The target is the HPr-like protein Crh from Bacillaceae; the sequence shown may be one domain of it.

Target sequence: MVEKTVVVGVEPGLQASAAAGFVQKANSFAAEIFLEKNNRRVNAKSIMGLLSLAVASGETVTLIGDGADDQAGIDALTAFLTEPTKV

The binder is a nanobody, numbered sequentially along its chain.

Starting binder sequence: QVQLQESGGGLVQAGGSLRLSCAASGSTFSALAFGWYRQAPGKLRELVAAIGRSGSTFYADSVKGRFTISRDNAKNTVYLQMNSLKAEDTAVYYCNANGFRGDEYAQYWGQGTQVTVSS

This is the structural model for those sequences.
């Protein structure tokens, strides 16, 4: 199990295409992956879960990975969350 | 506890338009994210469109440019405007709400409304 706290750098946050891209990347890993904000946790592989959290740029979130490729998954999603606006 | 009631389904000719409504009750509407799913006979239920708490939208590639999801927080209602309808859009359409009861994630589903597109 891997747990990492990340400050969200993507603008304006995890919404629209950014949310879709995040979920798509999370689904490429076999590990279970969760995203947590303010004690509220959702499955990172669920677009509806992400949209219900309403994660904005500059907010602090926690990534939780559990499975064979959990470290790789958390590293990839950390990079996604911290990279400047792309695509 | 949230209750969802879909309406606006029916029979329409290909190329036509239809607007689905989803009335929500039992919780603070503005704290919920909403999605429209559809399921055709023999197929898996698929997400068609979603709208977040901030009004951010998502669309499946198969409906992008033809369908528009919107929400009216004053009326506690979510809409799906469906334009340029095709036979392959025929399905039962379900409203879905997602939110939190305290810190606990919760999902809610409507009963579904039938949309049939004739050629």
């Amino acid at each position: 199990m891997v747990e990492k706290t990340v400050v969200v750098g993507v603008e304006p946050g995890l919404q629209a295409s950014a949310a879709a891209g995040f979920v798509q990347k999370a689904n490429s890993f076999a590990a279970e992956i969760f995203l947590e904000k303010n004690n509220r946790r959702v499955n990172a592989k669920s677009i509806m879960g992400l949209l219900s959290l309403a994660v904005a740029s500059g907010e602090t979130v926690t990534l939780i990975g559990d499975g064979a490729d959990d470290q790789a998954g958390i590293d990839a999603l950390t990079a996604f969350l911290t990279e400047p606006t792309k695509v | 506890q949230v209750q969802l009631q879909e309406s606006g389904g029916g029979l329409v000719q290909a190329g036509g338009s239809l607007r689905l409504s989803c009335a929500a009750s039992g919780s603070t509407f503005s704290a919920l994210a909403f999605g429209w799913y559809r399921q055709a006979p023999g197929k898996l239920r698929e997400l068609v469109a979603a709208i977040g708490r901030s009004g951010s939208t998502f669309y499946a590639d198969s409906v992008k440019g033809r369908f528009t999801i919107s929400r009216d927080n004053a009326k506690n209602t979510v809409y799906l405007q469906m334009n340029s309808l095709k036979a392959e859009d025929t399905a039962v359409y379900y409203c879905n709400a997602n939110g939190f009861r305290g810190d606990e994630y919760a999902q809610y589903w409507g009963q579904g409304t039938q949309v049939t597109v004739s050629s």

Every structure here is a computer model, and every effect on binding was scored from the modelled interface; nothing was measured.

The first mutant, p.Gly35Leu/p.Asn98Gln, was a far poorer predicted binder than the start, which stayed the running best. Gly35, in CDR1, made only a light contact with the target's Met48, while Asn98, in CDR3, packed against that same residue. With both swaps in place the model could no longer place the binder with confidence. Both replacements are larger, so crowding around Met48 is a plausible cause, though the pair can't be separated.

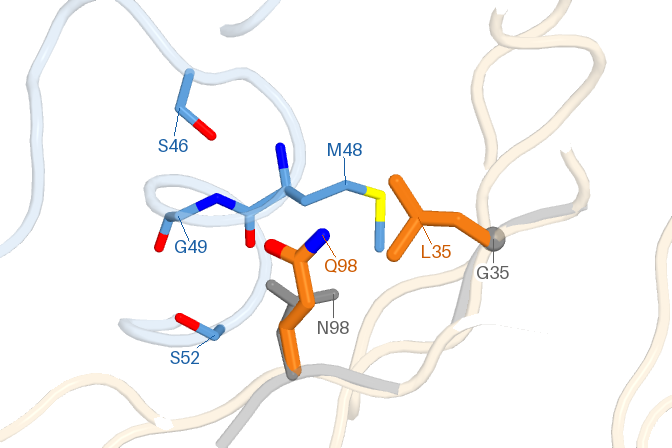
Close-up of p.Gly35Leu/p.Asn98Gln laid onto the earlier design's pose, with the old side chains in gray, the new ones in orange and target residues, including Met48 and Ser52, in blue. These views use one predicted model apiece and draw its polar contacts as dashes; the description keeps to bonds found in a majority of the models.

Next came p.Arg53Thr/p.Tyr105Ser, for which predicted affinity was essentially unchanged, and the running best was kept. Arg53, in CDR2, packed on the target's Ser52 but sat close to the target's Arg40, a like charge. Thr53 removed that charge and touched Leu51, Ser52 and Ala54 only lightly. In CDR3, Tyr105 had packed on Val42 and Gly49 and hydrogen-bonded to the backbone of Gly49; Ser105 kept just a slight contact with Arg41. Relief from the repulsion may have offset the lost tyrosine contacts.

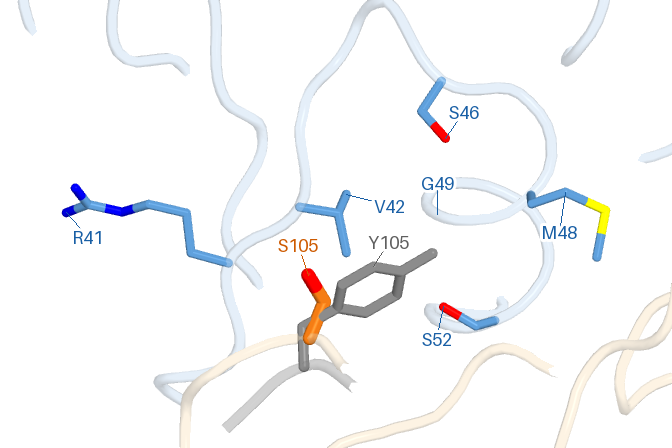
Close-up of p.Tyr105Ser near the target's Arg41, Val42 and Gly49.

The mutant p.Gly35Phe/p.Gly102Ala was predicted to bind far more weakly, so the running best stood. Gly35 lay lightly against the target's Met48, and Gly102, in CDR3, used its backbone to hydrogen-bond to Arg40. No reliable placement came out of the model once both had changed. Phenylalanine is far bulkier than glycine, which probably made position 35 hard to accommodate, but the alanine may have contributed.

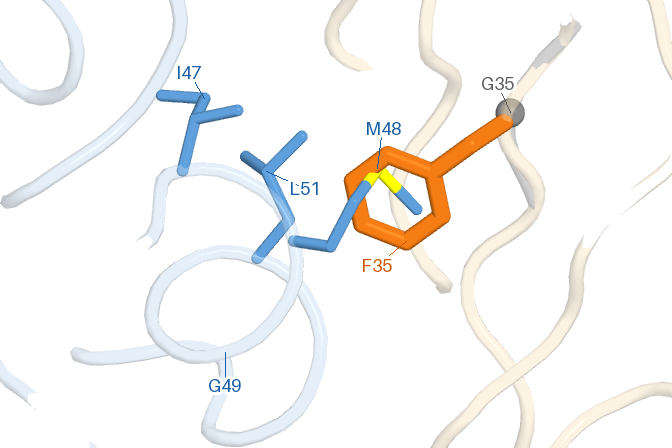
Close-up of p.Gly35Phe laid onto the earlier design's pose, with the target's Ile47, Met48, Gly49 and Leu51.

With p.Phe34Thr/p.Gly52His, computed binding went down sharply and the running best did not change. Phe34, in CDR1, had a glancing contact with the target's Met48, and Gly52, in CDR2, had one with Leu51. The altered binder had no trustworthy pose. One swap removed an aromatic ring and the other added a bulky one; either could have been the problem.

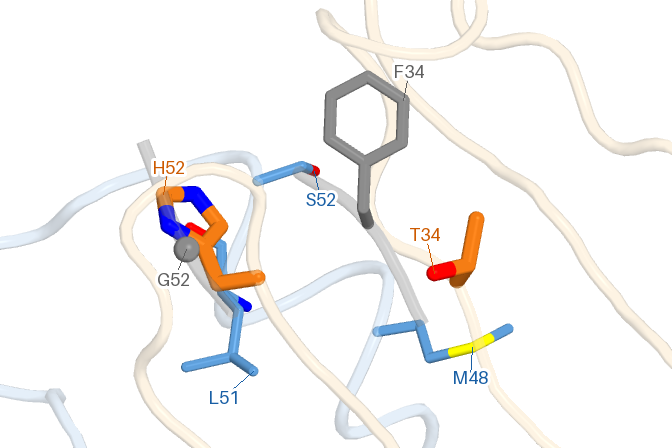
Close-up of p.Phe34Thr/p.Gly52His, with the target's Met48, Leu51 and Ser52.

For p.Ser54Asn/p.Asp103Thr, predicted affinity stayed level with the running best, which was retained. Ser54, in CDR2, hydrogen-bonded to the target's Gln15, and Asn54 did the same. Asp103, in CDR3, packed on Asn39, as did Thr103. Both new side chains are still polar, which probably explains why the contacts survived.

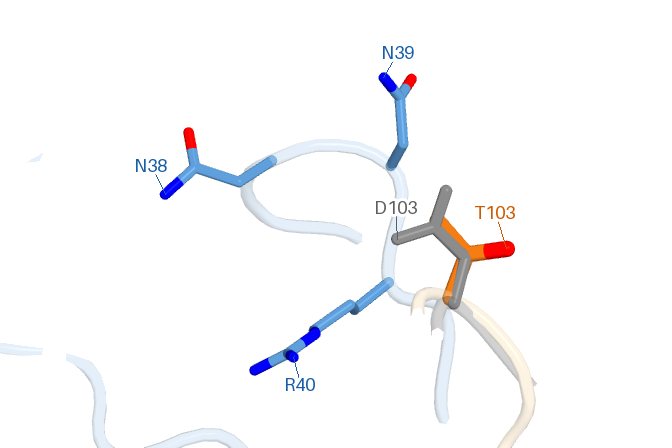
Close-up of p.Asp103Thr beside the target's Asn38, Asn39 and Arg40.

The swaps p.Thr57Met/p.Tyr105Asn left computed binding about where it was, and they were not carried forward. Residue 57, in CDR2, only brushed the target's Ala16, as threonine or as methionine. Asn105 still packed on Val42 but lost Tyr105's contacts with Gly49, and Ser56 of the binder lost its hydrogen bond to the backbone of Ala16. Meanwhile the binder's Asn98 gained packing and a hydrogen bond at Ser52. These gains and losses may have roughly cancelled.

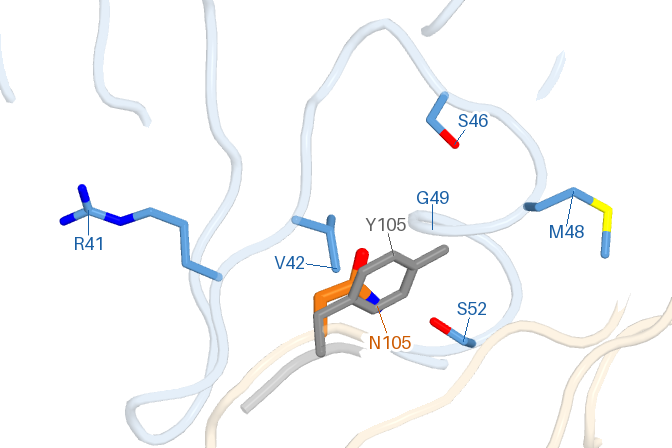
Close-up of p.Tyr105Asn, with the target's Val42, Gly49 and Ser52 among the residues drawn.

In p.Ala33Leu/p.Tyr105His, the result was a poorer predicted binder, and the running best held. Ala33, in CDR1, packed on the target's Leu51 and Ser52; the larger Leu33 reached Met48 as well. His105 kept Val42 but not Gly49. Elsewhere, Arg53 was no longer close to Arg40, while Ser56 lost both its packing on Gln15 and its hydrogen bond to Ala16. Extra greasy contact at position 33 evidently did not make up for the rest, but the contacts don't show which loss mattered.

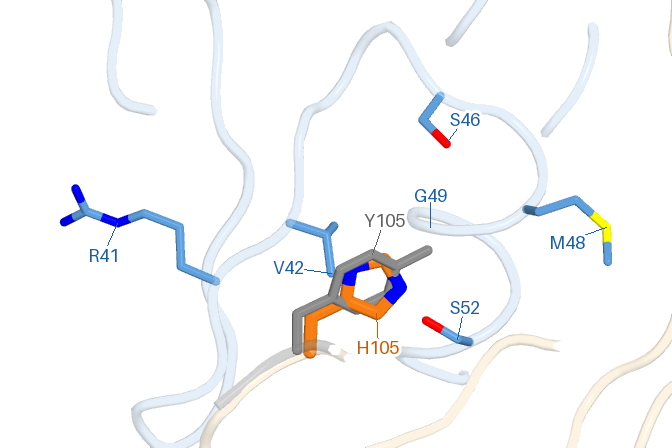
Close-up of p.Tyr105His, with the target's Val42, Met48 and Gly49 among the residues drawn.

The triple mutant p.Phe58Asn/p.Phe100Ile/p.Tyr105Asn was expected to have greatly reduced affinity, and the running best remained. Phe58, in CDR2, had packed on the target's Ala20 and Ile47. Phe100, in CDR3, had covered Arg40, Val42, Ser52 and Leu53. The model lost confidence in how the two proteins fit together. Two aromatic side chains disappeared from the interface at once, one of them replaced by a polar residue, and that is a likely reason; Asn105 had been tolerated in an earlier pairing.

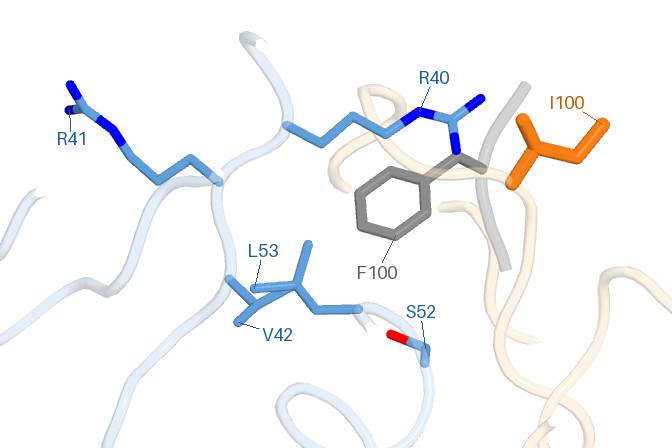
Close-up of p.Phe100Ile laid onto the earlier design's pose, with the target's Arg40, Val42, Ser52 and Leu53.

The swaps p.Thr57Ala/p.Tyr105Leu made no real difference to predicted affinity, so the running best was kept. Ala57 brushed the target's Ala16 just as Thr57 had. Leu105 gave up the tyrosine's hydrogen bond and touched Val42, Gly49 and Ser52 only lightly. Tyr105's contacts therefore seem to have been worth little in the model.

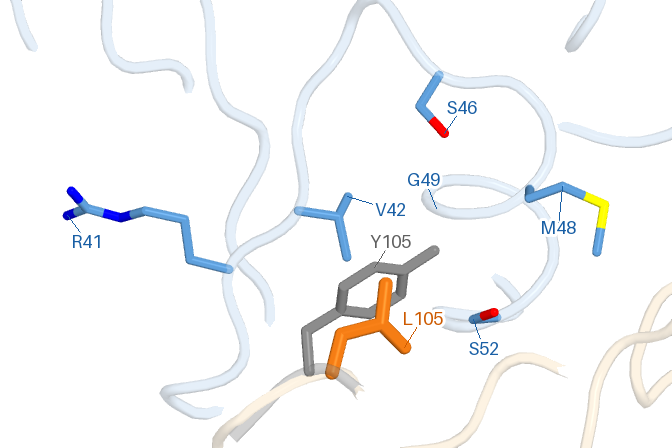
Close-up of p.Tyr105Leu, with the target's Val42, Gly49 and Ser52 among the residues drawn.

Predicted affinity was also about the same for p.Ala33Ile/p.Phe58Leu, and the running best did not move. Ile33 added the target's Met48 to Ala33's contacts with Leu51 and Ser52. Leu58 kept Ala20 and Ile47 and added Ala16. The binder's Ser56 lost its contacts with Gln15 and Ala16, yet computed binding held up. Both positions kept a nonpolar side chain, which suits the nonpolar target residues there.

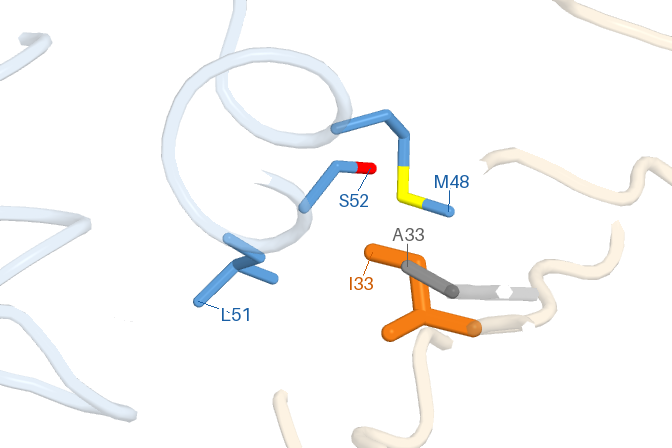
Close-up of p.Ala33Ile against the target's Met48, Leu51 and Ser52.

The mutant p.Phe58Val/p.Asn98Thr was a better predicted binder and became the running best. Val58 packed on the target's Ala16 and Ile47, where Phe58 had used Ala20 and Ile47. Thr98 kept the packing on Met48 and added Ser52. The hydrogen bond from Ser56 to the backbone of Ala16 was lost. Smaller side chains may simply fit better at these two places, though which swap helped more is unknown.

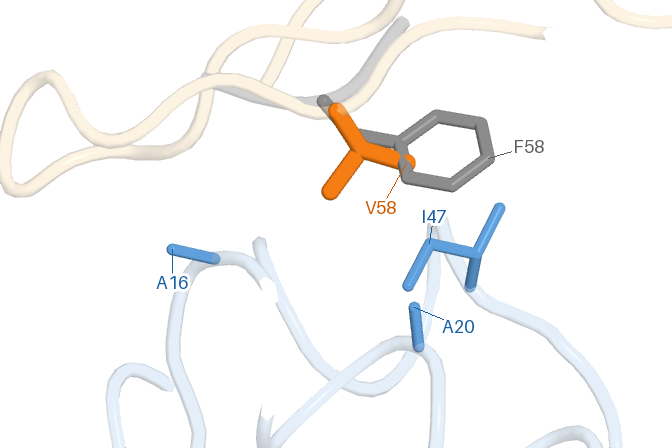
Close-up of p.Phe58Val near the target's Ala16, Ala20 and Ile47.

On that background, p.Thr57Ser/p.Tyr105Asn was predicted to bind more tightly, and both swaps were carried forward. Ser57 still only brushed the target's Ala16. Tyr105 had been packing on Val42 and Gly49; Asn105 kept Val42 and formed a hydrogen bond to Ser52. Arg53 was also no longer close to Arg40, while Val58 lost its packing on Ile47. The new polar contact with Ser52 is a reasonable explanation, but the same asparagine had brought no gain in the earlier background with Met57.

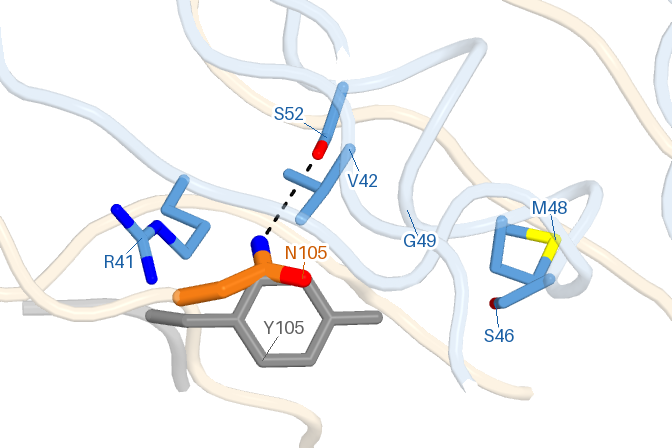
Close-up of p.Tyr105Asn in the newer background, with the target's Val42, Gly49 and Ser52 among the residues drawn.

For p.Ser56Arg/p.Thr98Trp/p.Phe100Met, computed binding fell steeply and the running best was unchanged. Ser56 had packed on the target's Ala16 and hydrogen-bonded to its backbone, Thr98 had packed on Met48 and Ser52, and Phe100 had covered Arg40, Val42, Ser52 and Leu53. None of this could be placed reliably afterward. Tryptophan is much larger than threonine, so a clash at 98 is likely, but the other two swaps may share the blame.

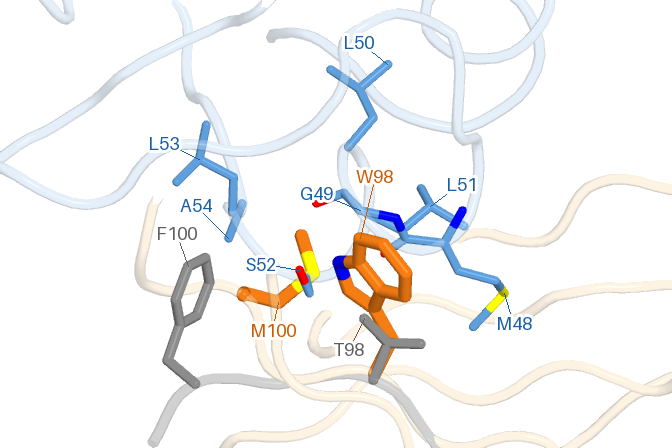
Close-up of p.Thr98Trp/p.Phe100Met laid onto the earlier design's pose, with the target's Met48, Ser52 and Leu53 among the residues drawn.

The pair p.Arg53Gly/p.Gly102Pro gave a far poorer predicted binder, leaving the running best in place. Arg53 had been packing on the target's Ser52 and Ala54, and Gly102 was making its backbone hydrogen bond to Arg40. The model found no dependable pose. Proline restricts the backbone and lacks the backbone N–H that other residues have, so it may have disturbed this stretch of CDR3.

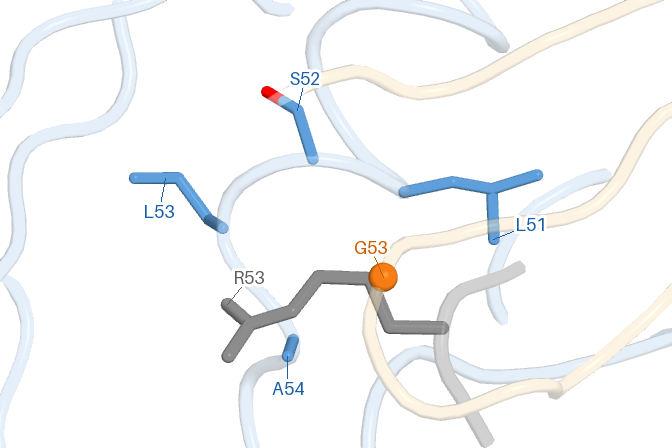
Close-up of p.Arg53Gly, with the target's Leu51, Ser52, Leu53 and Ala54.

Changing p.Asn96Asp/p.Phe100Ser was predicted to weaken binding severely, and the running best stayed. Asn96, in CDR3, had only a slight contact with the target's Met48, whereas Phe100 packed on Arg40, Val42, Ser52 and Leu53. Confidence in the binding pose was lost. Serine is too small and polar to replace that aromatic surface, the likelier cause, although Asp96 also brought a new charge.

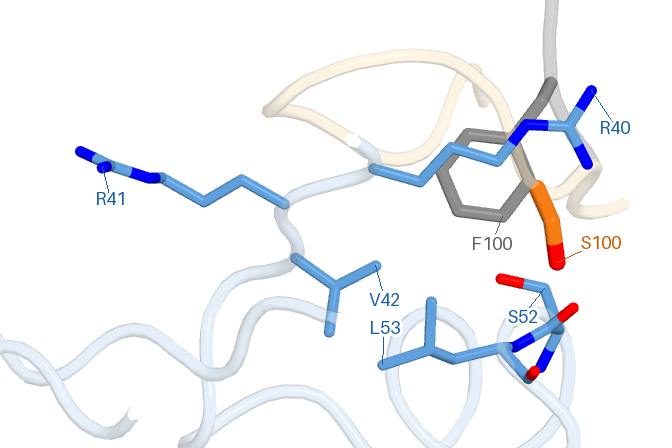
Close-up of p.Phe100Ser laid onto the earlier design's pose, with the target's Arg40, Val42, Ser52 and Leu53.

The mutant p.Ala31Ser/p.Arg53Leu/p.Ser56Gly had higher predicted affinity and became the running best. Residue 31, in CDR1, had no steady contact with the target before or after. Leu53 touched Leu51, Ser52 and Ala54 only lightly, where Arg53 had packed on Ser52 and Ala54. Gly56 lost the serine's hydrogen bond and merely brushed Ala16. Val58 regained its packing on Ile47, but on balance the contacts don't explain the improvement.

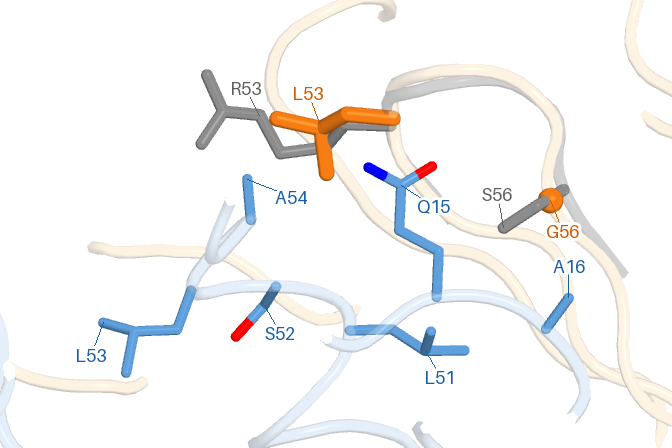
Close-up of p.Arg53Leu/p.Ser56Gly, with the target's Ala16, Leu51, Ser52 and Ala54 among the residues drawn.

Finally, p.Phe34His/p.Leu53Trp was expected to reduce affinity greatly, and the running best was kept. His34 touched the target's Met48 as lightly as Phe34 had, and Trp53 packed on Ala54, more firmly than Leu53 did. The listed contacts don't account for so large a drop.

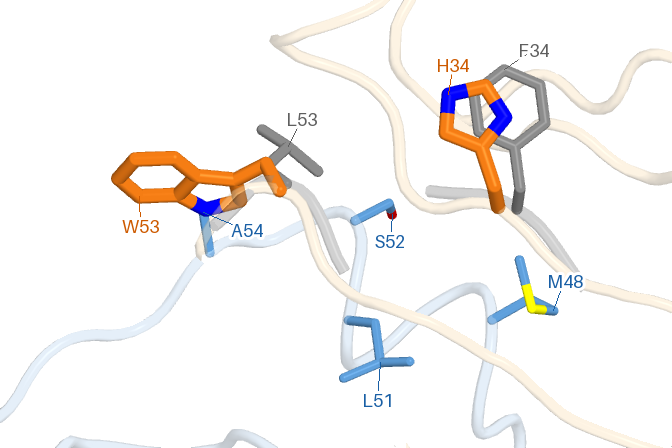
Close-up of p.Phe34His/p.Leu53Trp, with the target's Met48, Leu51, Ser52 and Ala54.

The overall best was therefore the p.Ala31Ser/p.Arg53Leu/p.Ser56Gly mutant, which also carried p.Thr57Ser, p.Phe58Val, p.Asn98Thr and p.Tyr105Asn. It is a far better predicted binder than the start, with a confidently modelled interface.

Final binder sequence: QVQLQESGGGLVQAGGSLRLSCAASGSTFSSLAFGWYRQAPGKLRELVAAIGLSGGSVYADSVKGRFTISRDNAKNTVYLQMNSLKAEDTAVYYCNATGFRGDENAQYWGQGTQVTVSS

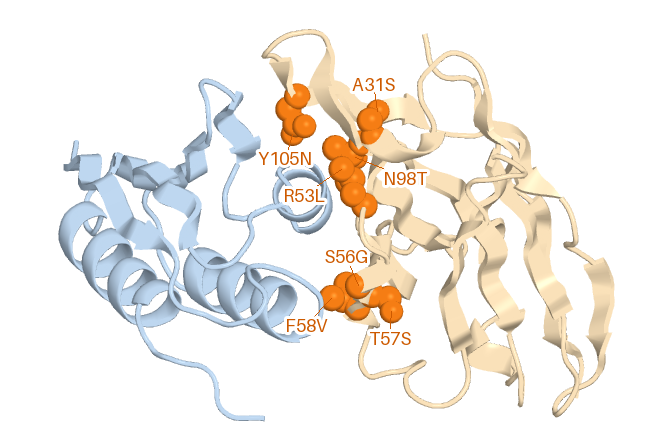
The whole final complex, with the target in pale blue, the binder in pale orange and the side chains that differ from the start as orange spheres.

For this target, the predictions favor a compact, mostly nonpolar surface edged with a few polar contacts. Phe100 appears to be the anchor, across Arg40, Val42, Ser52 and Leu53: every mutant that replaced it, with isoleucine, methionine or serine, fell far behind, though never as a single swap. Position 58 wants a nonpolar side chain against Ala16, Ala20 and Ile47, with valine in the best design. Position 98 seems to suit a small side chain such as threonine, beside Met48 and Ser52; glutamine and tryptophan both appeared in failed combinations.

At 105, tyrosine proved dispensable, and asparagine can hydrogen-bond to Ser52. Ala33 is sufficient at its position, since larger nonpolar residues added contacts without a predicted gain. A polar residue serves at 54 beside Gln15 and at 103 beside Asn39. Gly102 is best left alone for its backbone hydrogen bond to Arg40, and Gly35 is best kept small. Position 53 needs no positive charge near Arg40, and leucine was accepted there. The hydrogen bond from Ser56 can be given up. What to avoid, with the caution that these swaps were tested only in combination, is bulk at 35 or 98, loss of the aromatic ring at 100, and proline at 102.